# Minibinder variants against a Burkholderiales group 1 truncated hemoglobin

The target is a group 1 truncated hemoglobin from Burkholderiales.

Target sequence: MKHLLRTLAFLVALTGAAHAQADDSLYQQLGGQPGLTTLMDDFMTRLLADKRMNPFFKDVDHKHVKAQLVAQFCEVSGGPCKLKGPDMKKAHAGMDITKRDFNALVEVLQDSMNAQGIAFSTQNKLLAKLAPMHRDIINTP

Starting binder: SEERAERIEQKEIIREFLDAQEAEYRAAGGKSAEKLLDIVDELRDIANSPDILENPEKLKSLQLKAIGLYLWSQIIQAQLEQQ

The two are predicted to dock like this:
């Protein structure tokens, strides 16, 4: 098991397609399911404690939101998770978030990423996975 | 040189992400997509600022805002599934 994982990493490095070999390497850099769960637990705790963010989250189902975020990051990072599959068209419901409140959300996210030791380079790889999403969401024949 | 090349690549990743998010929000349409598009426009303006490649803190902040935009979209989606 452990030798197979190391062997796969070396082989893919020869191909130069690290994120293709590492369907789950970003997932592992995030700490897998336990790491993502800890991250989202910490994030929600910080959101609820922040006076600017609390009104957005105090009345939502925290367990459900955390589970959805864990599943989403798991799948995007190459993990084995299955999304519940909400239609991306339905995911567009904007809320009355101000620019100041959005910046506060980002500050809380930074604190959670730092607390979990998620490096800047790991965050960049996450965005790279999200950038090619329209190949995965081909909605035109 | 190497560091600047990495920042160029990272800026392009962010721009590609913002383009993808804009396309998704426009395709979904509706009143709620307008607020997300406003955030996309703001982040794109930051990405196109003349000092972005020479200001590592600004670029790092922009990257985190892009992740934050994705997270916010997923939180909204999770809340709507409750209804």
């Amino acid at each position: 098991m452990k030798h197979l994982l190391r062997t796969l990493a070396f082989l893919v490095a020869l191909t130069g397609a690290a994120h293709a070999q590492a369907d789950d390497s970003l997932y592992q850099q995030l700490g897998g399911q336990p790491g993502l769960t800890t991250l989202m637990d910490d994030f929600m705790t910080r959101l609820l404690a922040d006076k600017r963010m609390n009104p957005f989250f105090k009345d939502v189902d925290h367990k459900h939101v955390k589970a959805q975020l864990v599943a989403q990051f798991c799948e995007v990072s190459g993990g084995p998770c299955k999304l519940k599959g909400p239609d991306m068209k339905k995911a567009h419901a904007g809320m009355d978030i101000t620019k100041r409140d959005f910046n506060a959300l980002v500050e809380v996210l930074q604190d959670s990423m730092n607390a979990q030791g998620i490096a800047f380079s790991t965050q960049n790889k996450l965005l790279a996975k999200l950038a090619p999403m329209h190949r995965d969401i081909i909605n035109t024949p | 040189s190497e560091e600047r090349a990495e920042r160029i690549e990272q800026k392009e990743i962010i721009r590609e992400f913002l383009d993808a998010q804009e396309a998704e929000y426009r395709a979904a349409g509706g009143k709620s997509a307008e607020k997300l598009l406003d955030i996309v426009d703001e982040l794109r303006d930051i990405a196109n600022s003349p000092d972005i490649l020479e200001n590592p803190e600004k670029l790092k902040s922009l990257q985190l805002k892009a992740i934050g935009l994705y997270l916010w979209s997923q939180i909204i989606q999770a809340q709507l599934e409750q209804q």

All structures and binding outcomes here are computed predictions, not measurements.

## The middle of helix 3 and its surroundings

The first variant, Q63R in binder helix 3, leaves predicted binding about the same. The glutamine lies against target F120, Q123, N124 and L127 and hydrogen bonds to the F120 backbone. Arginine loses L127 and bonds to N124 instead, which looks like an even trade. The starting sequence remains the working design, meaning the best so far and the base for the next variant.

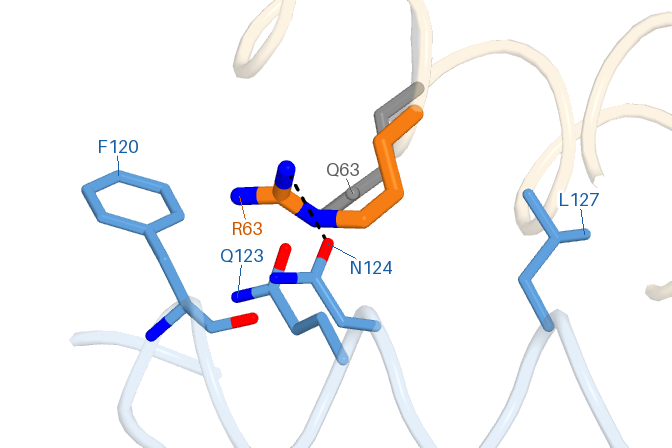
Q63R beside target F120, Q123, N124 and L127, with the old side chain gray, the new one orange and target residues blue. The close-ups each come from a single predicted structure, whose polar contacts are dashed; the description keeps to bonds found in a majority of the models.

I67S, one turn along, is predicted to diminish binding. The isoleucine sits among target L109, Q123 and L127, whereas serine reaches only L130. The binder also shifts, and its Q10 and I13 lose their contacts with target N124, L127 and A128. A small polar side chain probably cannot fill this largely hydrophobic spot, so I67 stays.

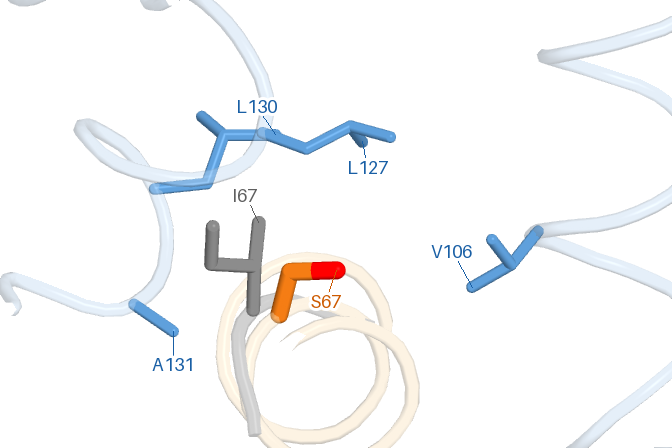
I67S near target V106, L127, L130 and A131, with the old binder laid onto the new pose.

With W72L, also in helix 3, the modelled interface improves. Tryptophan touches target F56, F57, M95, I97 and L105, and leucine keeps only I97, so the local contacts alone don't explain the gain. Elsewhere, binder K35 picks up a salt bridge to target D96 and a contact with I97. Removing the bulky ring may let the neighboring helix settle against that loop. L72 joins the working design.

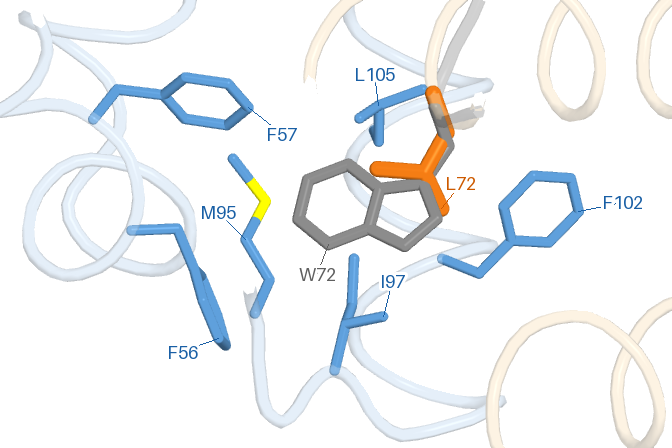
W72L among target F56, F57, M95, I97, F102 and L105.

Pairing S32D in helix 2 with L71V in helix 3 is predicted to boost binding. At binder position 32, the hydrogen bond to the target backbone moves from A91 to M95. At 71, valine retains target F43, F73 and L109 while giving up M40 and L69. Aspartate is a good acceptor for backbone NH groups, and valine may fit the hydrophobic cluster more easily, but their contributions can't be separated. Both are carried forward.

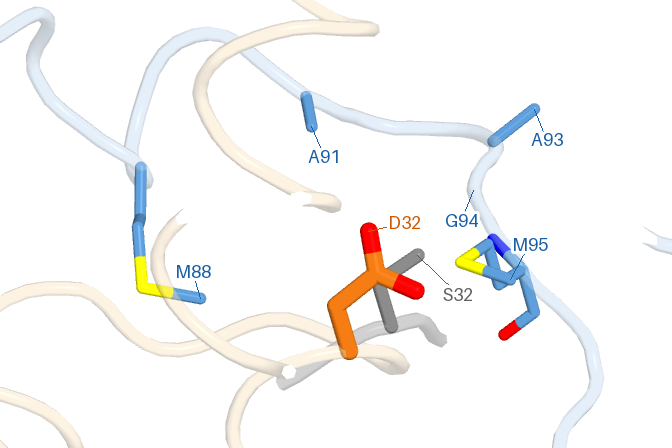
S32D alongside target M88, A91, A93, G94 and M95.

## Around target L127

The variant with F17Q in helix 1 and K35W in helix 2 underperforms in silico. Binder F17 covers target L127 and L130, while glutamine meets only L130. Tryptophan at 35 rests on target D96 and I97 but cannot form the lysine's salt bridge to D96. The cost could come from reduced hydrophobic burial, the missing charge pair or both, and neither mutation is kept.

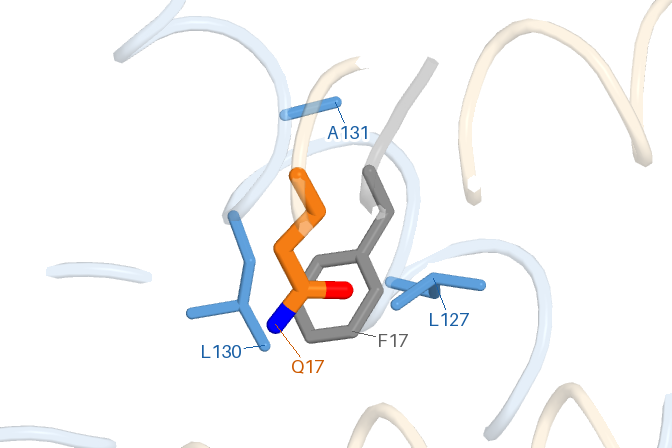
F17Q next to target L127, L130 and A131.

For I67Y, the predicted effect is negative. In the working design, the isoleucine contacts target Q123, L126 and L127. Tyrosine keeps L126 and extends toward F73, L109 and M113, while binder Q74 loses its hydrogen bond to target Q68. The ring may crowd the site or bury its hydroxyl unfavorably. Taken with the serine result, this suggests a preference for a medium aliphatic side chain, and isoleucine is retained.

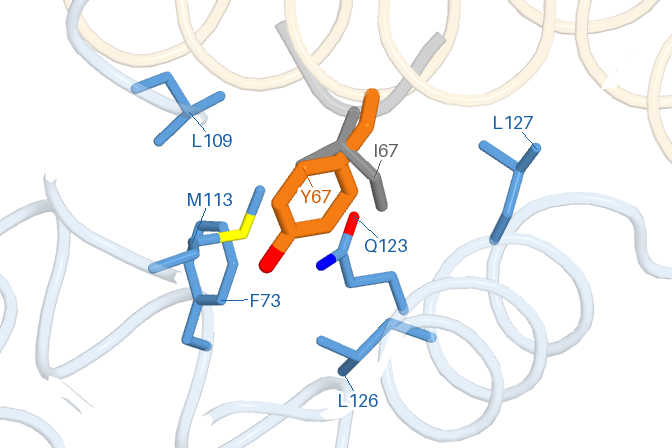
I67Y among target F73, L109, M113, Q123, L126 and L127.

Shortening a helix 1 side chain with I13V makes no clear difference to predicted binding. Both residues lean on target L127 and A128, so the extra carbon of isoleucine seems dispensable. The working design keeps I13.

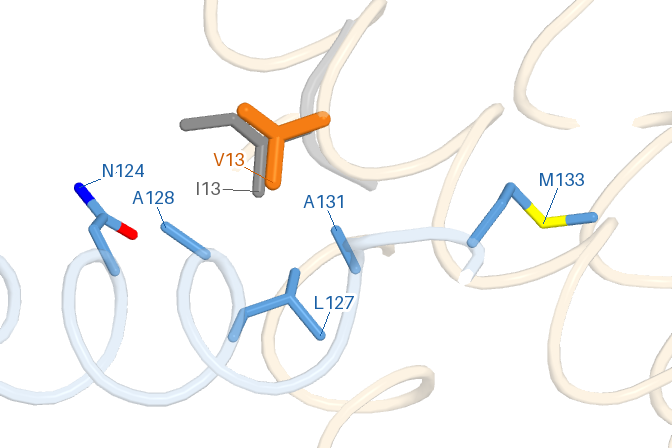
I13V near target N124, L127, A128, A131 and M133.

## The rim of the interface

Q74E with Q82D, toward the end of helix 3, is neutral in silico. Glutamate at 74 stays against target Q72 but drops the hydrogen bond to Q68. Aspartate at 82 loses the glutamine's contacts with target D61 and H64. Meanwhile, binder L72, I76 and Q79 gain contacts with target M95 or A93, which may compensate. The pair is set aside.

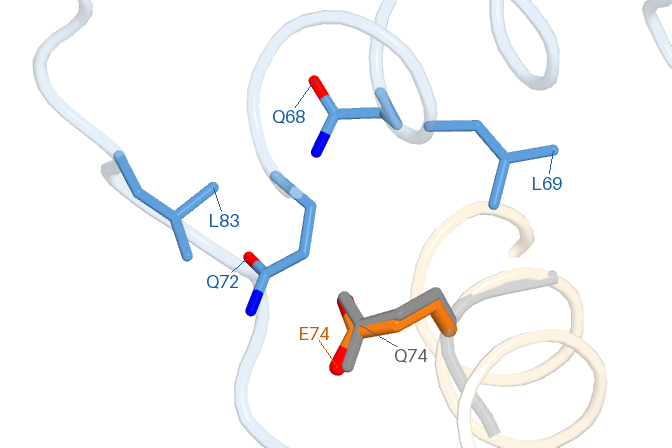
Q74E beside target Q68, L69, Q72 and L83.

Two charge reversals, E9R in helix 1 and K60E in helix 3, leave the modelled interface about as good as before. Binder position 9 has no lasting contact with the target in either form, and position 60 lies against target F120 with either charge. That contact probably relies on the side chain's carbon stem. Neither mutation is adopted.

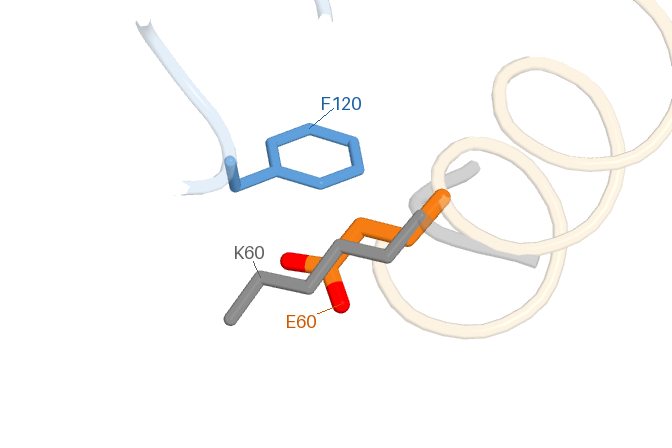
K60E next to target F120.

The predicted effect of A78S in helix 3 is negligible. The hydrogen bond to target H64 comes from the binder's backbone and survives the swap. Serine also keeps the contact with target Q68, though it loses V65. The hydroxyl brings no evident benefit, so alanine remains.

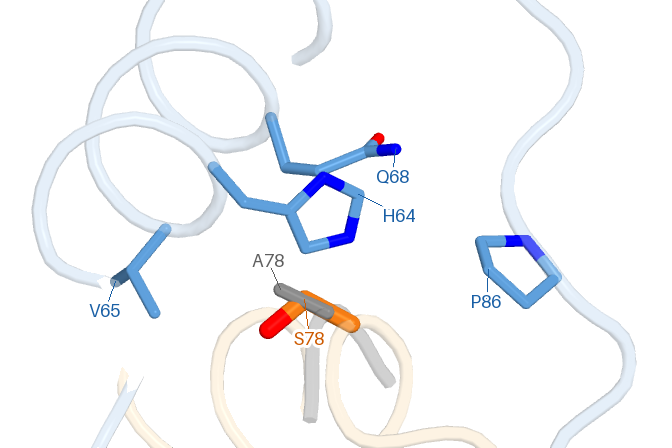
A78S near target H64, V65, Q68 and P86.

A28Y, at the end of helix 1, performs on a par with the working design in silico. Alanine touches target M88, and tyrosine reaches K89 as well. There is apparently room for a ring beside this loop but little reward for supplying one, and the mutation is dropped.

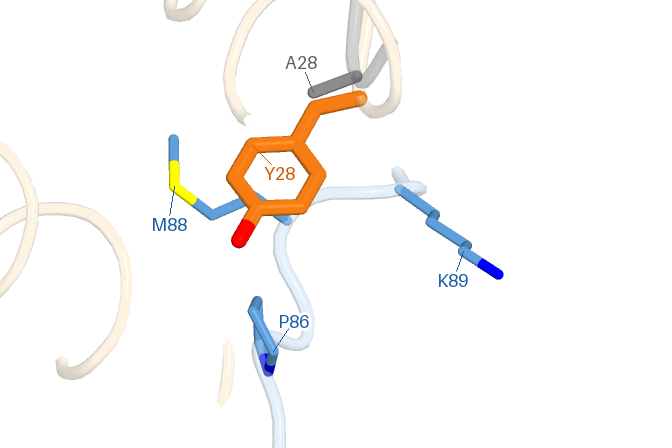
A28Y alongside target P86, M88 and K89.

Predicted binding also holds steady with D38L in helix 2. The aspartate only grazes target K99, and leucine finds no consistent partner. Binder E42 gains a contact with K99, while binder E81 loses a hydrogen bond to target H64. Position 38 looks peripheral and stays as aspartate.

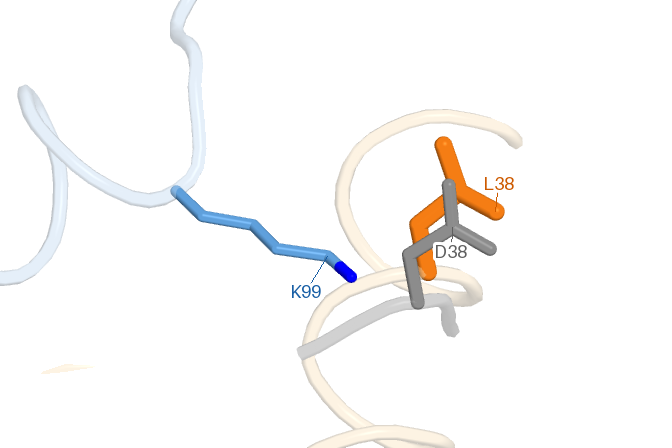
D38L near target K99.

## The target's loops and the end of helix 3

Q74R combined with Q79I outperforms the working design in silico. Binder Q74 touches target Q72 but hydrogen bonds to Q68, whereas arginine both touches and bonds to Q72. At 79, glutamine meets only target V60, while isoleucine spans V60, A93 and M95. A hydrophobic side chain plausibly suits those nonpolar loop residues, and arginine may be a well-placed donor for Q72. Neither mutation is tested alone, so the credit goes to the pair, and both enter the working design.

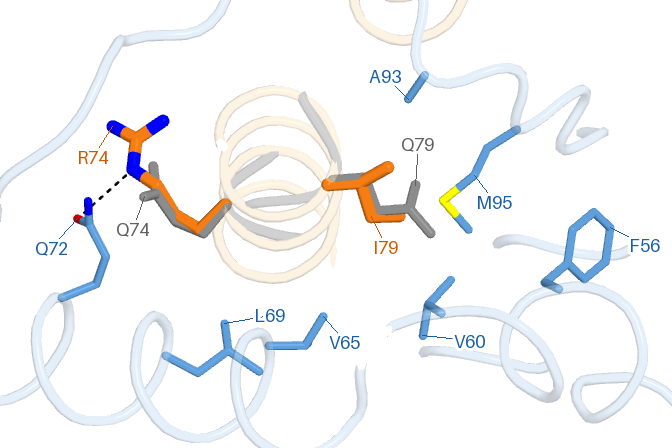
Q74R and Q79I among target F56, V60, V65, L69, Q72, A93 and M95.

A20Q in helix 1 plus E42A in helix 2 produces no appreciable change in predicted binding. Alanine at 20 brushes target L130 and P132, and glutamine adds equally faint contacts with A131 and M133. Position 42 only skims target K99 before and after. Both sites seem too loosely engaged to matter much, and the working design stands.

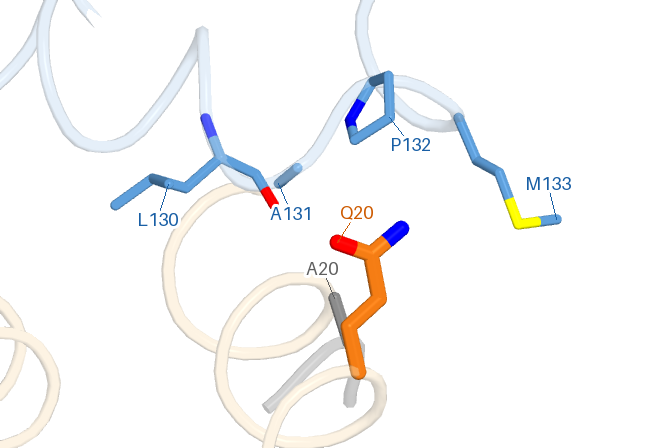
A20Q beside target L130, A131, P132 and M133.

With L80E, near the tip of helix 3, the modelled interface neither improves nor deteriorates. Leucine rests on target M88, A91, H92 and A93. Glutamate instead contacts K90 and H92 and hydrogen bonds to the backbone of H92 and A93. The new bonds may be offset by lost hydrophobic contact, or by binder E24 coming close to the similarly charged target D87. Leucine is kept.

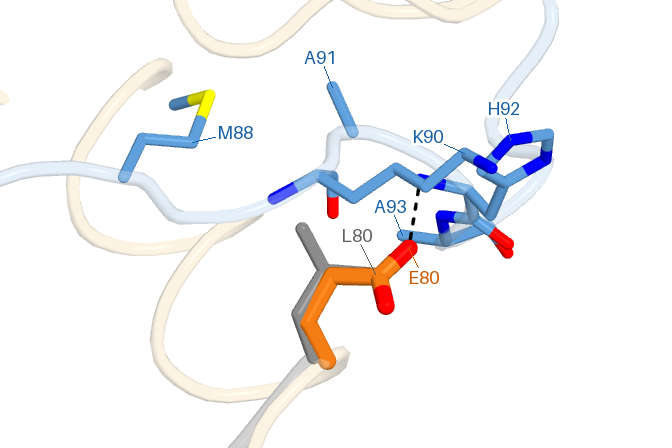
L80E alongside target M88, K90, A91, H92 and A93.

A28V has an essentially neutral predicted effect. Valine contacts target M88 just as alanine does, while binder Y25 loses its contact with that methionine. As with tyrosine, extra bulk at 28 seems to buy nothing, so A28 stays.

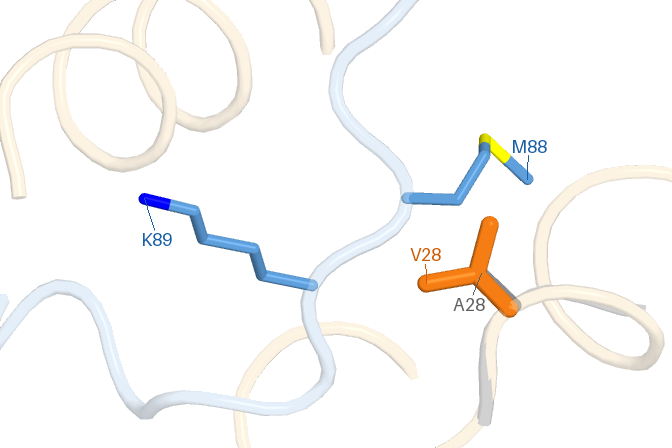
A28V next to target M88 and K89.

Together, I79L and L80D roughly match the working design in silico. Leucine at 79 holds on to target V60 and A93 but not M95. Aspartate at 80 exchanges target M88 for K90 and hydrogen bonds to the backbone of A91, H92 and A93. Binder E24 again approaches target D87. The resemblance to L80E suggests that this loop accepts either a nonpolar partner or a carboxylate. Neither mutation is carried forward.

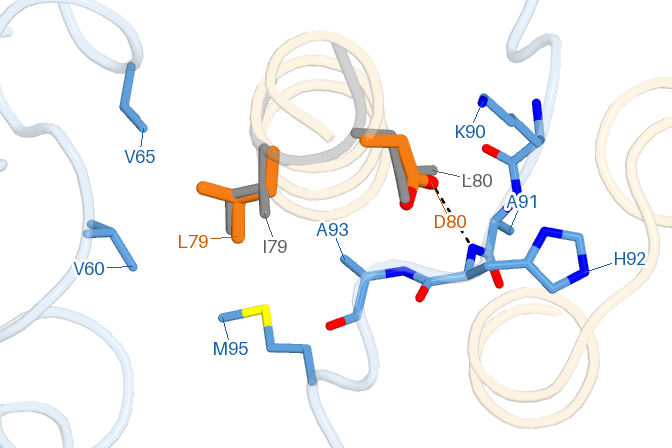
I79L and L80D among target V60, V65, K90, A91, H92, A93 and M95.

## The hydrophobic core under helix 3

When K65E is combined with V71I, the modelled interface deteriorates sharply. Binder K65 lies across target F102 and V106, whereas glutamate contacts K99 and F102. Valine at 71 sits against target F43, F73 and L109, but isoleucine ends up by L105 and L130. The whole binder shifts, breaking the contacts of its I13 with target L127 and A128 and of its E16 with target M133.

The reversed charge may draw position 65 toward K99, or isoleucine's shape may fit the core poorly. Size alone is an unlikely explanation, since the equally large leucine reaches F43, F73 and L109 in earlier designs. The two effects can't be separated, and both mutations are rejected.

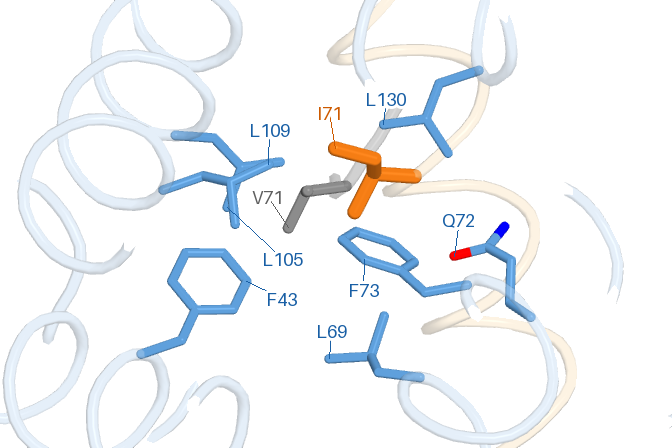
V71I among target F43, L69, Q72, F73, L105, L109 and L130.

## The whole interface

The best design overall carries S32D, L71V, W72L, Q74R and Q79I, and it outperforms the starting binder in silico by a wide margin, with a confidently predicted interface.

Its sequence: SEERAERIEQKEIIREFLDAQEAEYRAAGGKDAEKLLDIVDELRDIANSPDILENPEKLKSLQLKAIGLYVLSRIIQAILEQQ

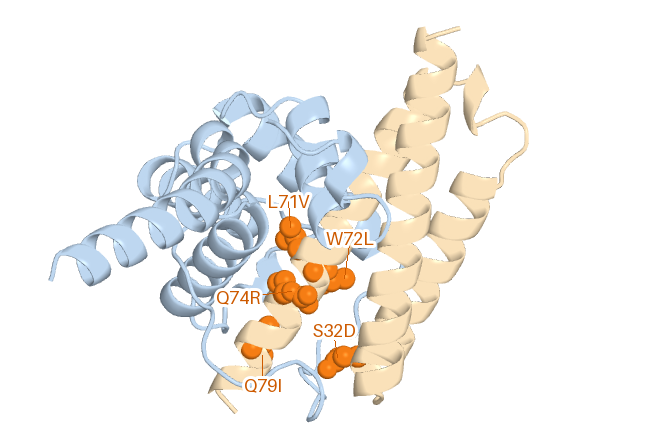
The whole final complex, with the target pale blue, the binder pale orange and side chains that differ from the start shown as orange spheres.

The predictions favor a binder whose helix 3 presents moderately sized aliphatic side chains to the target's hydrophobic core. That means isoleucine at 67 against target Q123 and L127, and leucine rather than tryptophan at 72, beside target M95, I97, F102 and L105. Valine at 71, facing target F43, F73 and L109, is favored in combination with aspartate at 32, which bonds to the target's loop backbone (at A93 in the best design).

Farther along helix 3, the favored pairing is arginine at 74, bonding to target Q72, with a branched hydrophobic residue at 79 near target V60 and A93. Helix 1 supplies nonpolar cover for target L127 through F17 and either isoleucine or valine at 13. The substitutions tried at binder positions 9, 20, 28, 38, 42, 60, 63, 78, 80 and 82 have little predicted effect, even when they add contacts or hydrogen bonds.

The predictions argue against a small polar or large aromatic residue at 67, against F17Q with K35W, and most strongly against K65E with V71I. Both variants that displace the binder also pull its I13 away from target L127 and A128, so the modelled preference is for core side chains that fit while leaving helices 1 and 3 seated together.